Biochemist: The starting design is a nanobody against a BolA family transcriptional regulator from Alphaproteobacteria.

Target: MGLEQQINDALVSALSPTALAVINESHKHAGHSGDDGSGESHWRVEITAPALDGKSRIAKHRAIHAALGTDIIGRIHALSLQIS

Nanobody: EVQLVESGGGLVQPGGSLTLSCAASGFTFSDYWMAWYRQAPGKKRELVAFIYDDGGTNYMDSVKGRFTISRDNAKNSVYLQMNSLRAEDTAVYYCAASEIETFLTSWGQGTLVTVSS

Predicted complex (target, then binder):
């Protein structure tokens, strides 16, 4: 199971989003600093989830970080978040 | 700029304990999430433990109940208490600081922990 599916499953399981897109952006960073050649280093998540409502911006980021867990977080270099 | 200096590594017997320390500078420490990563020879670096700005923690499954991450914002320091050490815990341990907006992580130079009889 690829990292895209693992990110998707972790966020669905923890946050029950009403909208979720997981986008691999690693190709935009090929040959740049932080590129490990895996093709799975840079990601963008667009998410809407009632579980995030009322949280500050930092608390939303923390909730998403915690939902991903140590294995997923340890395998990515960067994650761009769009939370609506 | 982010500077992270680890210490406390060494040789320890299986079942033993060790405390790692990390002194941080060059950033507003209380505004960063802190972590310990480790890398064993021939293996990828893995996230061991994470501590948020509010003190909440998360651990990789294999270290839960044995390792404790903590931070002291007054001393700009993060610690890893390692108990019940096993041979598979042998690795270079890296202190890390993460930007909250992007999860981008900066690492120190590492401290070697060897668990061997």
């Amino acid at each position: 199971m690829g990292l895209e599916q693992q990110i998707n499953d972790a966020l669905v399981s923890a946050l029950s989003p009403t909208a979720l897109a997981v986008i691999n952006e690693s190709h935009k960073h090929a040959g740049h600093s932080g590129d490990d050649g895996s093709g799975e280093s840079h990601w963008r998540v667009e998410i809407t989830a009632p579980a995030l409502d009322g949280k500050s911006r930092i608390a939303k980021h923390r909730a998403i970080h915690a939902a991903l867990g140590t294995d997923i977080i340890g395998r990515i270099h960067a994650l761009s978040l769009q939370i609506s | 700029e982010v500077q992270l200096v680890e210490s406390g590594g060494g040789l320890v017997q299986p079942g033993g304990s060790l405390t790692l320390s990390c002194a941080a500078s060059g950033f507003t420490f209380s505004d960063y999430w802190m972590a310990w990563y480790r890398q064993a020879p021939g293996k990828k670096r893995e996230l061991v433990a994470f501590i948020y700005d509010d003190g909440g923690t998360n651990y990789m499954d294999s270290v839960k109940g044995r390792f404790t991450i903590s931070r002291d914002n007054a001393k700009n320091s993060v610690y890893l208490q390692m108990n019940s050490l096993r041979a598979e815990d042998t690795a270079v341990y890296y202190c890390a600081a993460s930007e909250i907006e992007t999860f981008l992580t900066s690492w120190g130079q590492g401290t070697l922990v060897t668990v061997s009889s």

How does it sit?

Structural biologist: Numbering each chain sequentially, without an antibody scheme, binder W33, F50 and Y52 gather around the target helix carrying H61, R62 and H65. CDR3 pairs with the target strand at L79, while the framework covers target T70, I73 and G74. These structures, and every effect on binding we discuss, are computed rather than measured.

Biochemist: Is the D54N variant predicted to be the better binder?

Structural biologist: Yes, predicted better, and it becomes the running best. In CDR2, D54 forms a salt bridge with target R62. Neutral N54 still rests against that arginine, and binder D53 takes over the bridge. One acid here may suit R62 better than two adjacent ones.

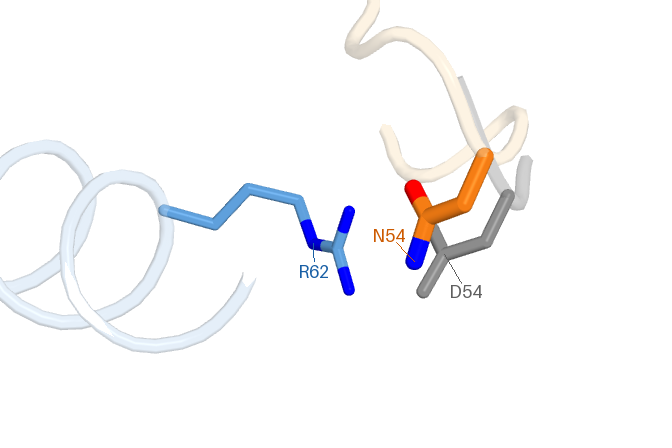
D54N beside target R62, with the old side chain gray, the new one orange and target residues blue. Dashes in these pictures mark polar contacts in a single prediction; some don't hold up in repeat predictions, and the text doesn't count them.

Biochemist: Does F103L leave affinity intact?

Structural biologist: Yes, predicted affinity is intact, but the running best keeps F103. This CDR3 ring lies against target H65, I73, I76 and L79. Leucine reaches only H65 and L79, which apparently suffices.

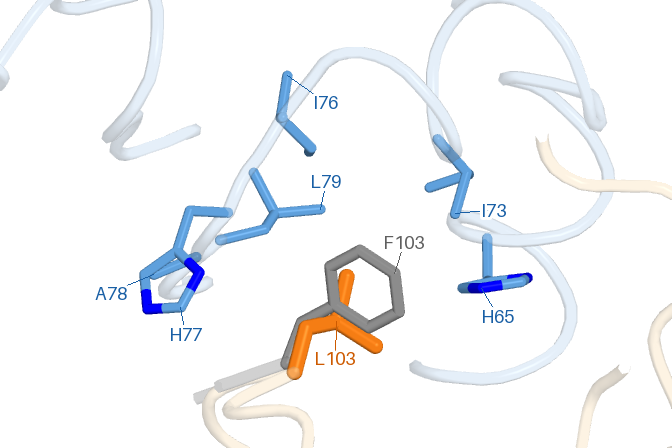
F103L among target H65, I73, I76 and L79.

Biochemist: What happens to affinity when F50R and Y52T are introduced?

Structural biologist: Predicted affinity falls sharply. Both CDR2 rings contact target H65, and Y52 also meets R62 and hydrogen-bonds to H65 and the A66 backbone. The variant cannot be placed reliably. Losing the rings and adding positive charge near a basic helix could both contribute.

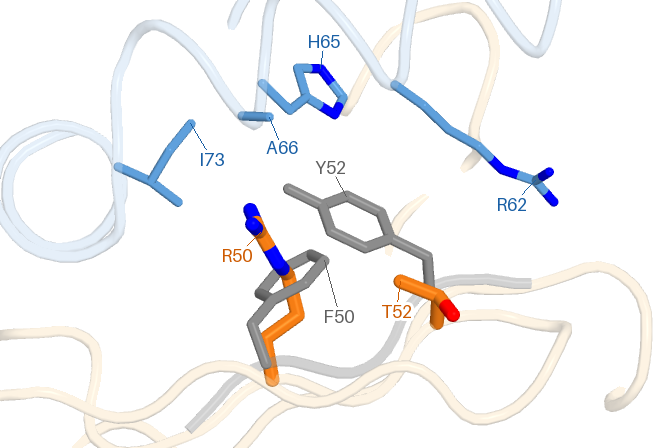
F50R and Y52T near target R62, H65 and A66.

Biochemist: Briefly: Y52Q with T105L, and binding?

Structural biologist: They severely impair predicted binding, leaving the pose uncertain. T105 in CDR3 only grazes target H77, so I suspect the loss of Y52, whose flat ring glutamine cannot mimic. This step doesn't separate the two, though.

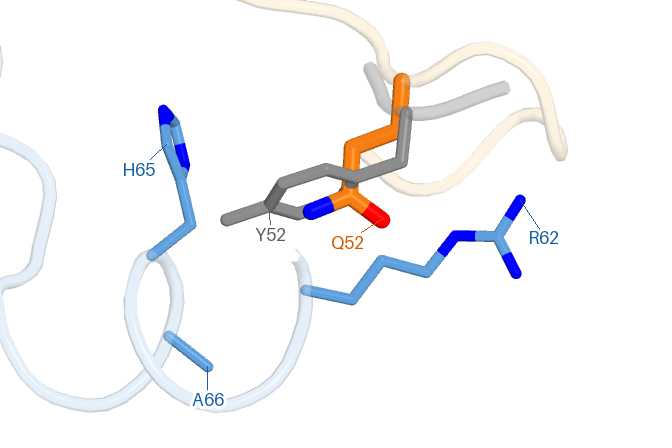
Y52Q near target R62, H65 and A66.

Biochemist: Assess whether W33R with I100M damages binding.

Structural biologist: It does; modelled binding suffers greatly, and no dependable pose emerges. W33 in CDR1 spans target H61, R62 and H65, while I100 in CDR3 touches H61 and hydrogen-bonds to it through its backbone. Arginine might be repelled by target R62, although methionine could share the blame.

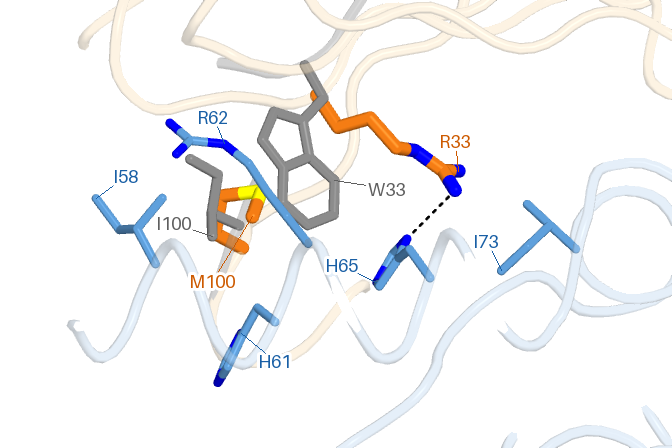
W33R and I100M near target I58, H61, R62 and H65.

Biochemist: Does N54F with E101R impair binding?

Structural biologist: Yes, predicted binding is badly impaired, with no trustworthy pose. E101 in CDR3 forms a salt bridge with target R57, so reversing its charge probably brings repulsion. Phenylalanine may also crowd target R62, where the small N54 fits.

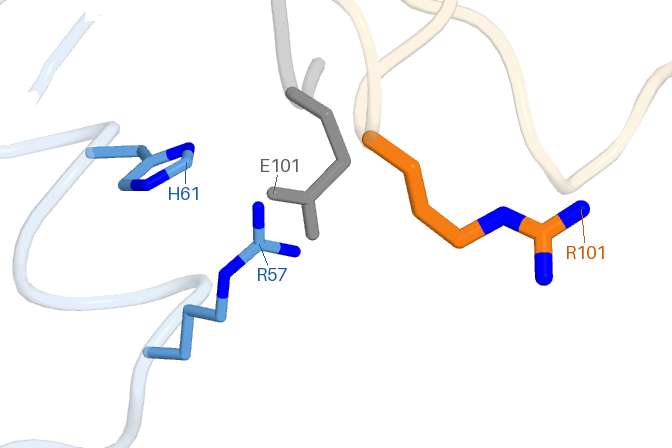
E101R near target R57 and H61.

Biochemist: Is the variant with Y59F and L104G predicted to bind better?

Structural biologist: Yes, predicted better, and both replacements join the running best. Position 59 in CDR2 only brushes target T70 with either ring. In CDR3, L104 leans on target H77, which glycine hardly reaches. The contacts don't explain the gain; perhaps glycine lets the loop settle more comfortably.

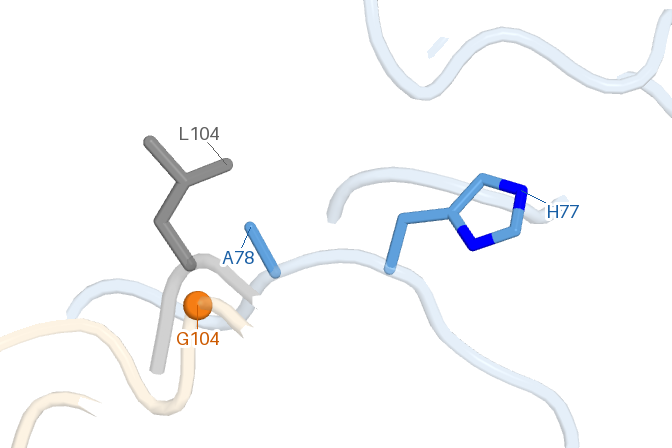
L104G beside target H77 and A78.

Biochemist: Does F50R with Y52L leave affinity intact?

Structural biologist: No, predicted affinity drops steeply, and the placement is unresolved. Leucine is hydrophobic but cannot make tyrosine's hydrogen bonds to target H65 and A66. Since arginine again replaces the F50 ring beside H65, neither effect is isolated.

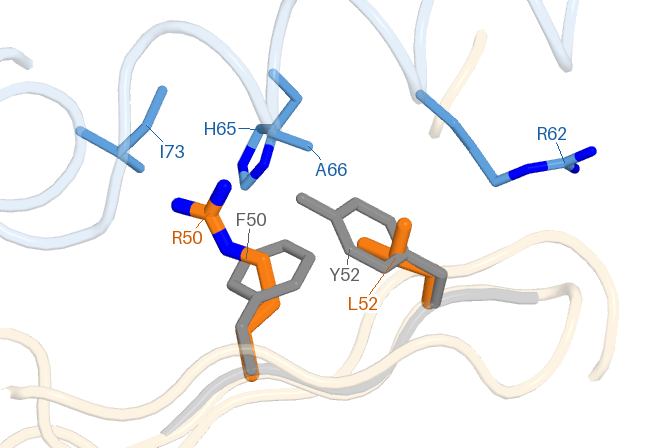
F50R and Y52L laid onto the earlier design's pose, near target R62, H65 and A66.

Biochemist: What happens to affinity with F50T and F59E?

Structural biologist: Computed affinity falls. Threonine still touches target H65, and glutamate, like F59, only skims target T70. Binder N58 loses its contact with T70, although F103 gains target I64. A small threonine may cover the histidine less well, but the new charge could matter too.

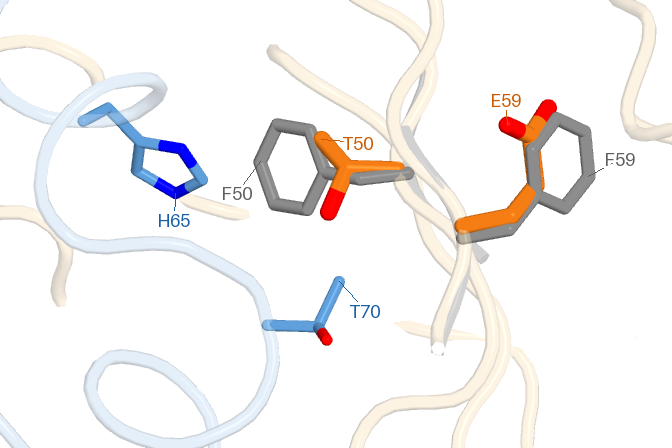
F50T and F59E with target H65 and T70.

Biochemist: Briefly: N58A and binding?

Structural biologist: No appreciable predicted effect, so N58 stays. This CDR2 asparagine rests on target T70, and alanine largely gives that up, suggesting the contact contributes little.

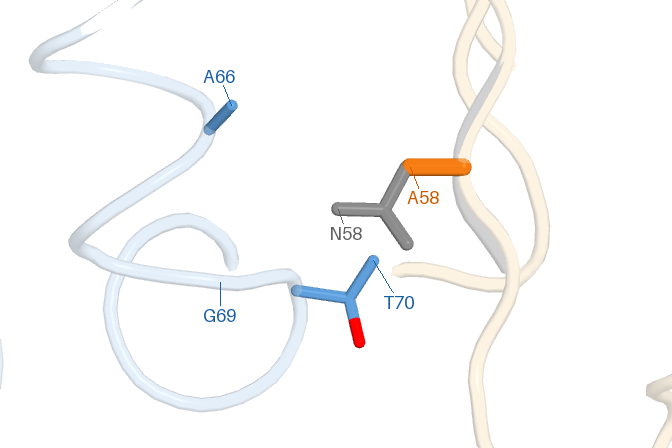
N58A near target A66, G69 and T70.

Biochemist: Assess whether N54D damages binding.

Structural biologist: It does; predicted binding suffers heavily. D54 regains its salt bridge with target R62, where asparagine simply makes contact, but binder D53 loses its own. Together with the first step, this suggests that the bridge is more useful coming from position 53.

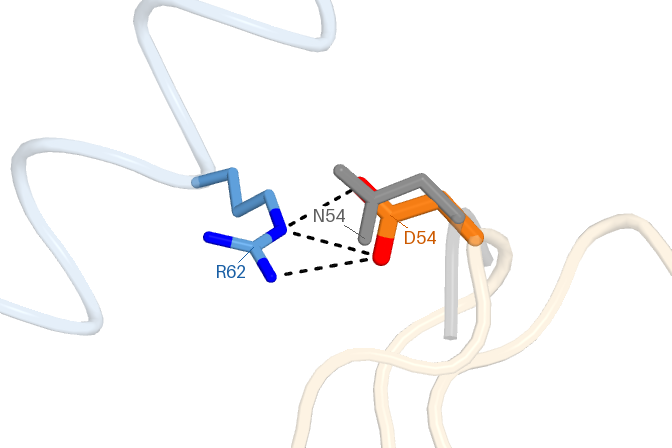
N54D beside target R62.

Biochemist: Does F103W impair binding?

Structural biologist: No; predicted binding is left intact, and the running best is unchanged. Tryptophan keeps phenylalanine's partners, adds target I64 and L68, and hydrogen-bonds to H61. However, binder T102 loses its backbone hydrogen bond to target L79. Fuller packing may be offset by poorer strand pairing.

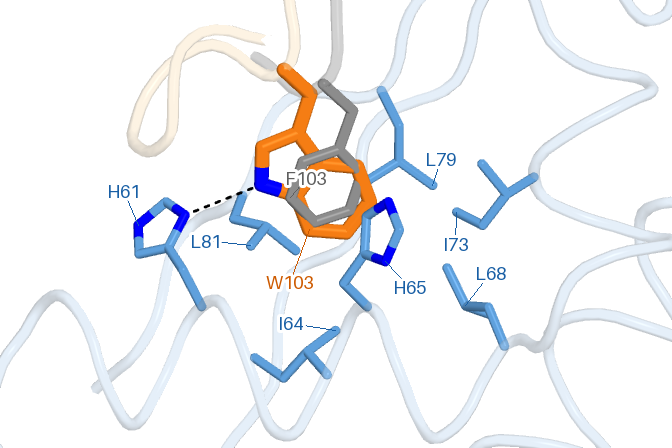
F103W among target H61, I64, H65, L68, I73, L79 and L81.

Biochemist: Is the variant with W33H and N54Q predicted to bind better?

Structural biologist: No, predicted far worse, without a reliable pose. Histidine offers less surface than tryptophan to target H61, R62 and H65, while glutamine lengthens the side chain beside R62. Either could disturb the fit.

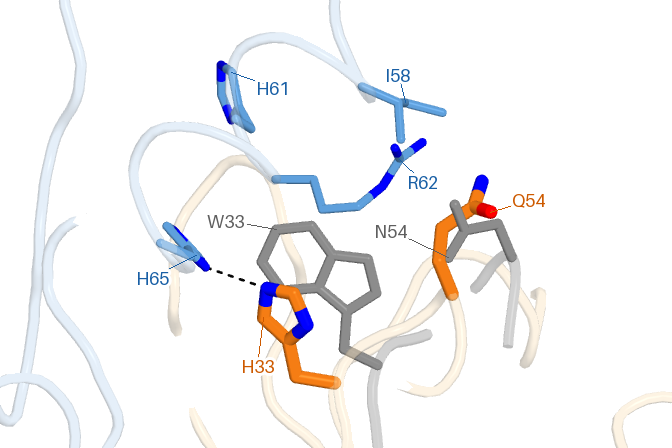
W33H and N54Q near target H61, R62 and H65.

Biochemist: Does W33N with N54D leave affinity intact?

Structural biologist: No, expected affinity plunges, and the new contacts cannot be trusted. Asparagine removes the broad ring from the target helix, but N54D beside target R62 is already costly alone, so this says little about position 33.

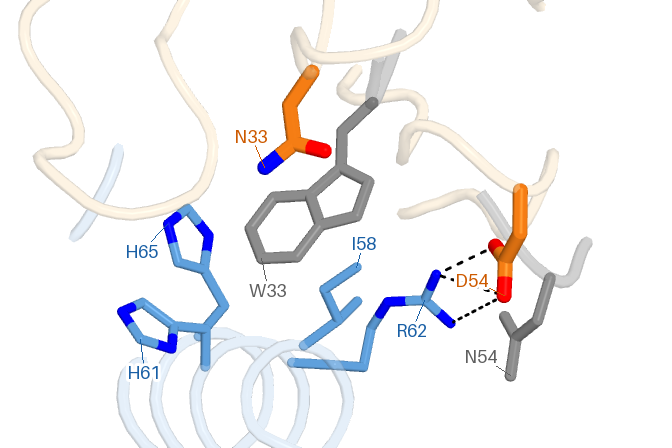
W33N and N54D near target H61, R62 and H65.

Biochemist: What happens to affinity with I100V and F103I?

Structural biologist: Predicted affinity falls. Valine keeps target I58 but loses the packing and backbone hydrogen bond with H61. Isoleucine at 103 keeps target I73 and L79 but loses H65 and L81. Binder T102's bond to L79 also goes, so the smaller pair may seat CDR3 less snugly.

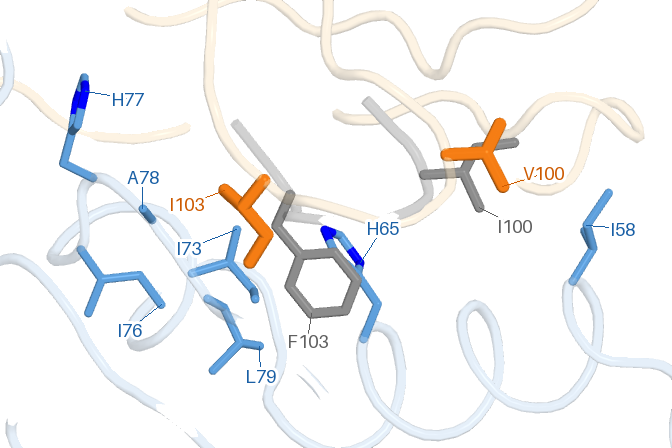
I100V and F103I with target I58, H65, I73 and L79.

Biochemist: Briefly: W33S and binding?

Structural biologist: It greatly impairs predicted binding, and no convincing pose remains. Here position 33 is isolated. Serine is too small to span target H61, R62 and H65, which suggests that tryptophan anchors the binder on this helix.

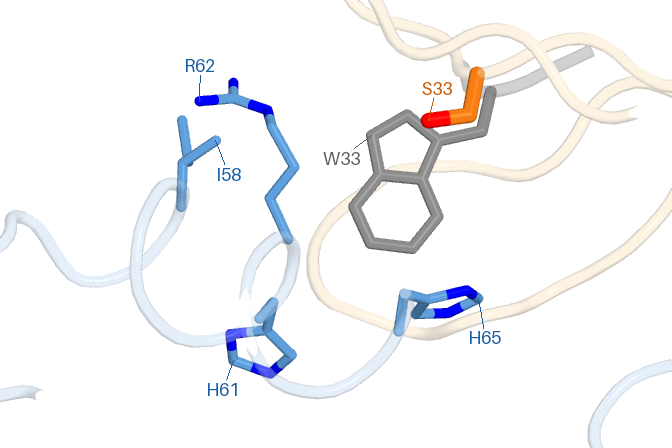
W33S near target H61, R62 and H65.

Biochemist: Assess whether D53Q with I100S damages binding.

Structural biologist: It does; computed binding suffers severely, and the pose is in doubt. Glutamine lacks the charge for D53's bridge to target R62, and serine offers little of isoleucine's surface to target I58 and H61. Both losses plausibly matter.

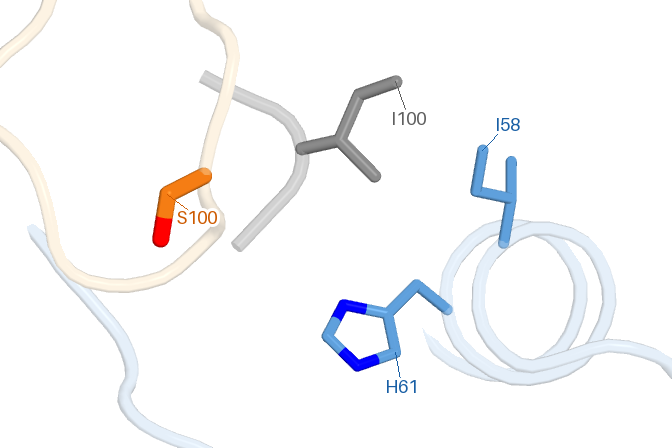
I100S laid onto the earlier design's pose, near target I58 and H61.

Biochemist: Does I100T with T105K impair binding?

Structural biologist: No, it improves predicted binding, and both enter the running best. Threonine, branched like isoleucine, keeps the contact with target I58 and the backbone hydrogen bond to H61, though it loses the packing against H61. Lysine lightly brushes target I73, I76 and H77, where T105 grazes only H77. These contacts don't account for the gain, and neither replacement can claim it alone.

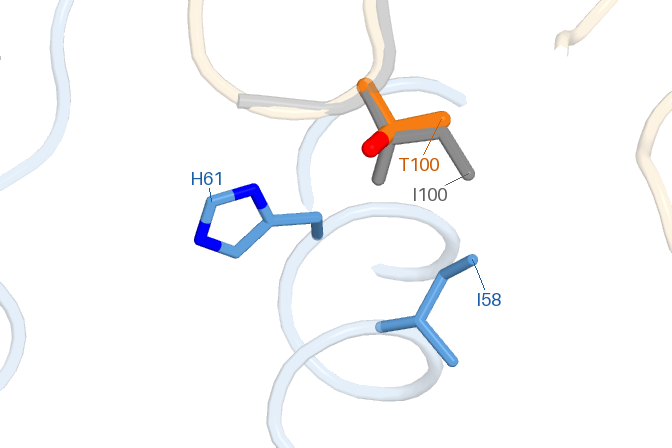
I100T beside target I58 and H61.

Biochemist: Is the variant with E101Q and T102W predicted to bind better?

Structural biologist: No, predicted far worse. Glutamine gives up the salt bridge to target R57. Tryptophan lies against target A78 and S80, while the backbone bond to L79 shifts from binder 102 to F103, which loses target I73. The missing charge, the altered pairing or both may be responsible.

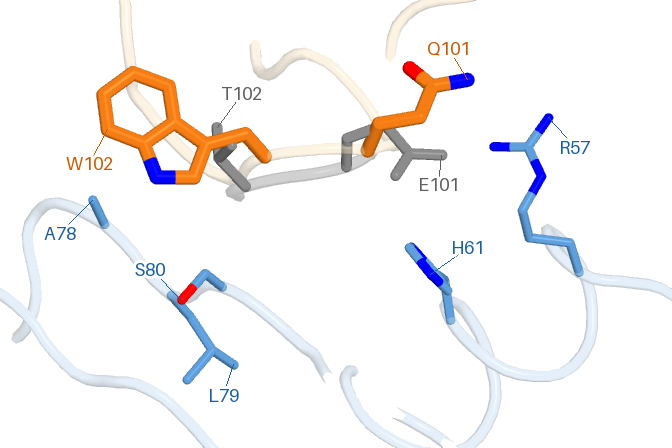
E101Q and T102W with target R57, A78, L79 and S80.

Biochemist: Which design comes out best overall?

Structural biologist: The one carrying D54N, Y59F, I100T, L104G and T105K. It is predicted to bind far better than the start, with a confidently modelled interface.

Its sequence: EVQLVESGGGLVQPGGSLTLSCAASGFTFSDYWMAWYRQAPGKKRELVAFIYDNGGTNFMDSVKGRFTISRDNAKNSVYLQMNSLRAEDTAVYYCAASETETFGKSWGQGTLVTVSS

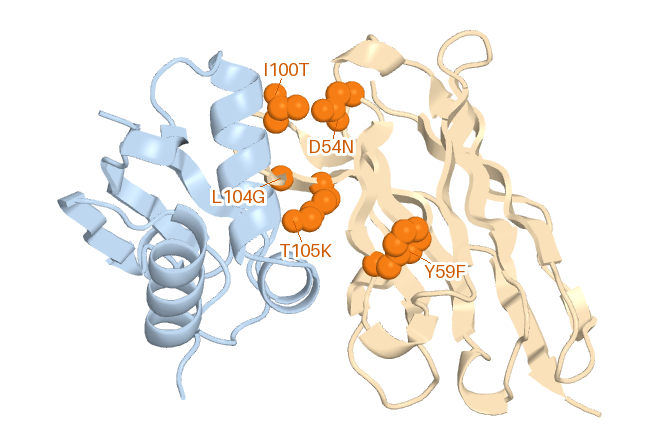
The final complex, with the target pale blue, the binder pale orange and side chains that differ from the start as orange spheres.

Biochemist: So what does this target want from a binder?

Structural biologist: The predictions favor aromatic cover for the target helix at H61, R62 and H65. The evidence is clearest for binder W33, since F50 and Y52 change only alongside other replacements. They also favor well-placed acids: binder D53 facing target R62, with a neutral N54 next door, and binder E101 facing target R57.

In CDR3, they favor a hydrophobic side chain at 103 against target H65 and L79, where phenylalanine, leucine and tryptophan fare comparably. The best design also keeps backbone hydrogen bonds from T100 to target H61 and from T102 to target L79. F59 with G104, and T100 with K105, are favored as pairs, while binder 58 tolerates alanine.

They argue against a small residue at binder 33 or aspartate at 54 and, from combined replacements only, against stripping the CDR2 rings, removing the acids at 53 and 101, or pointing arginines toward the target's basic helix.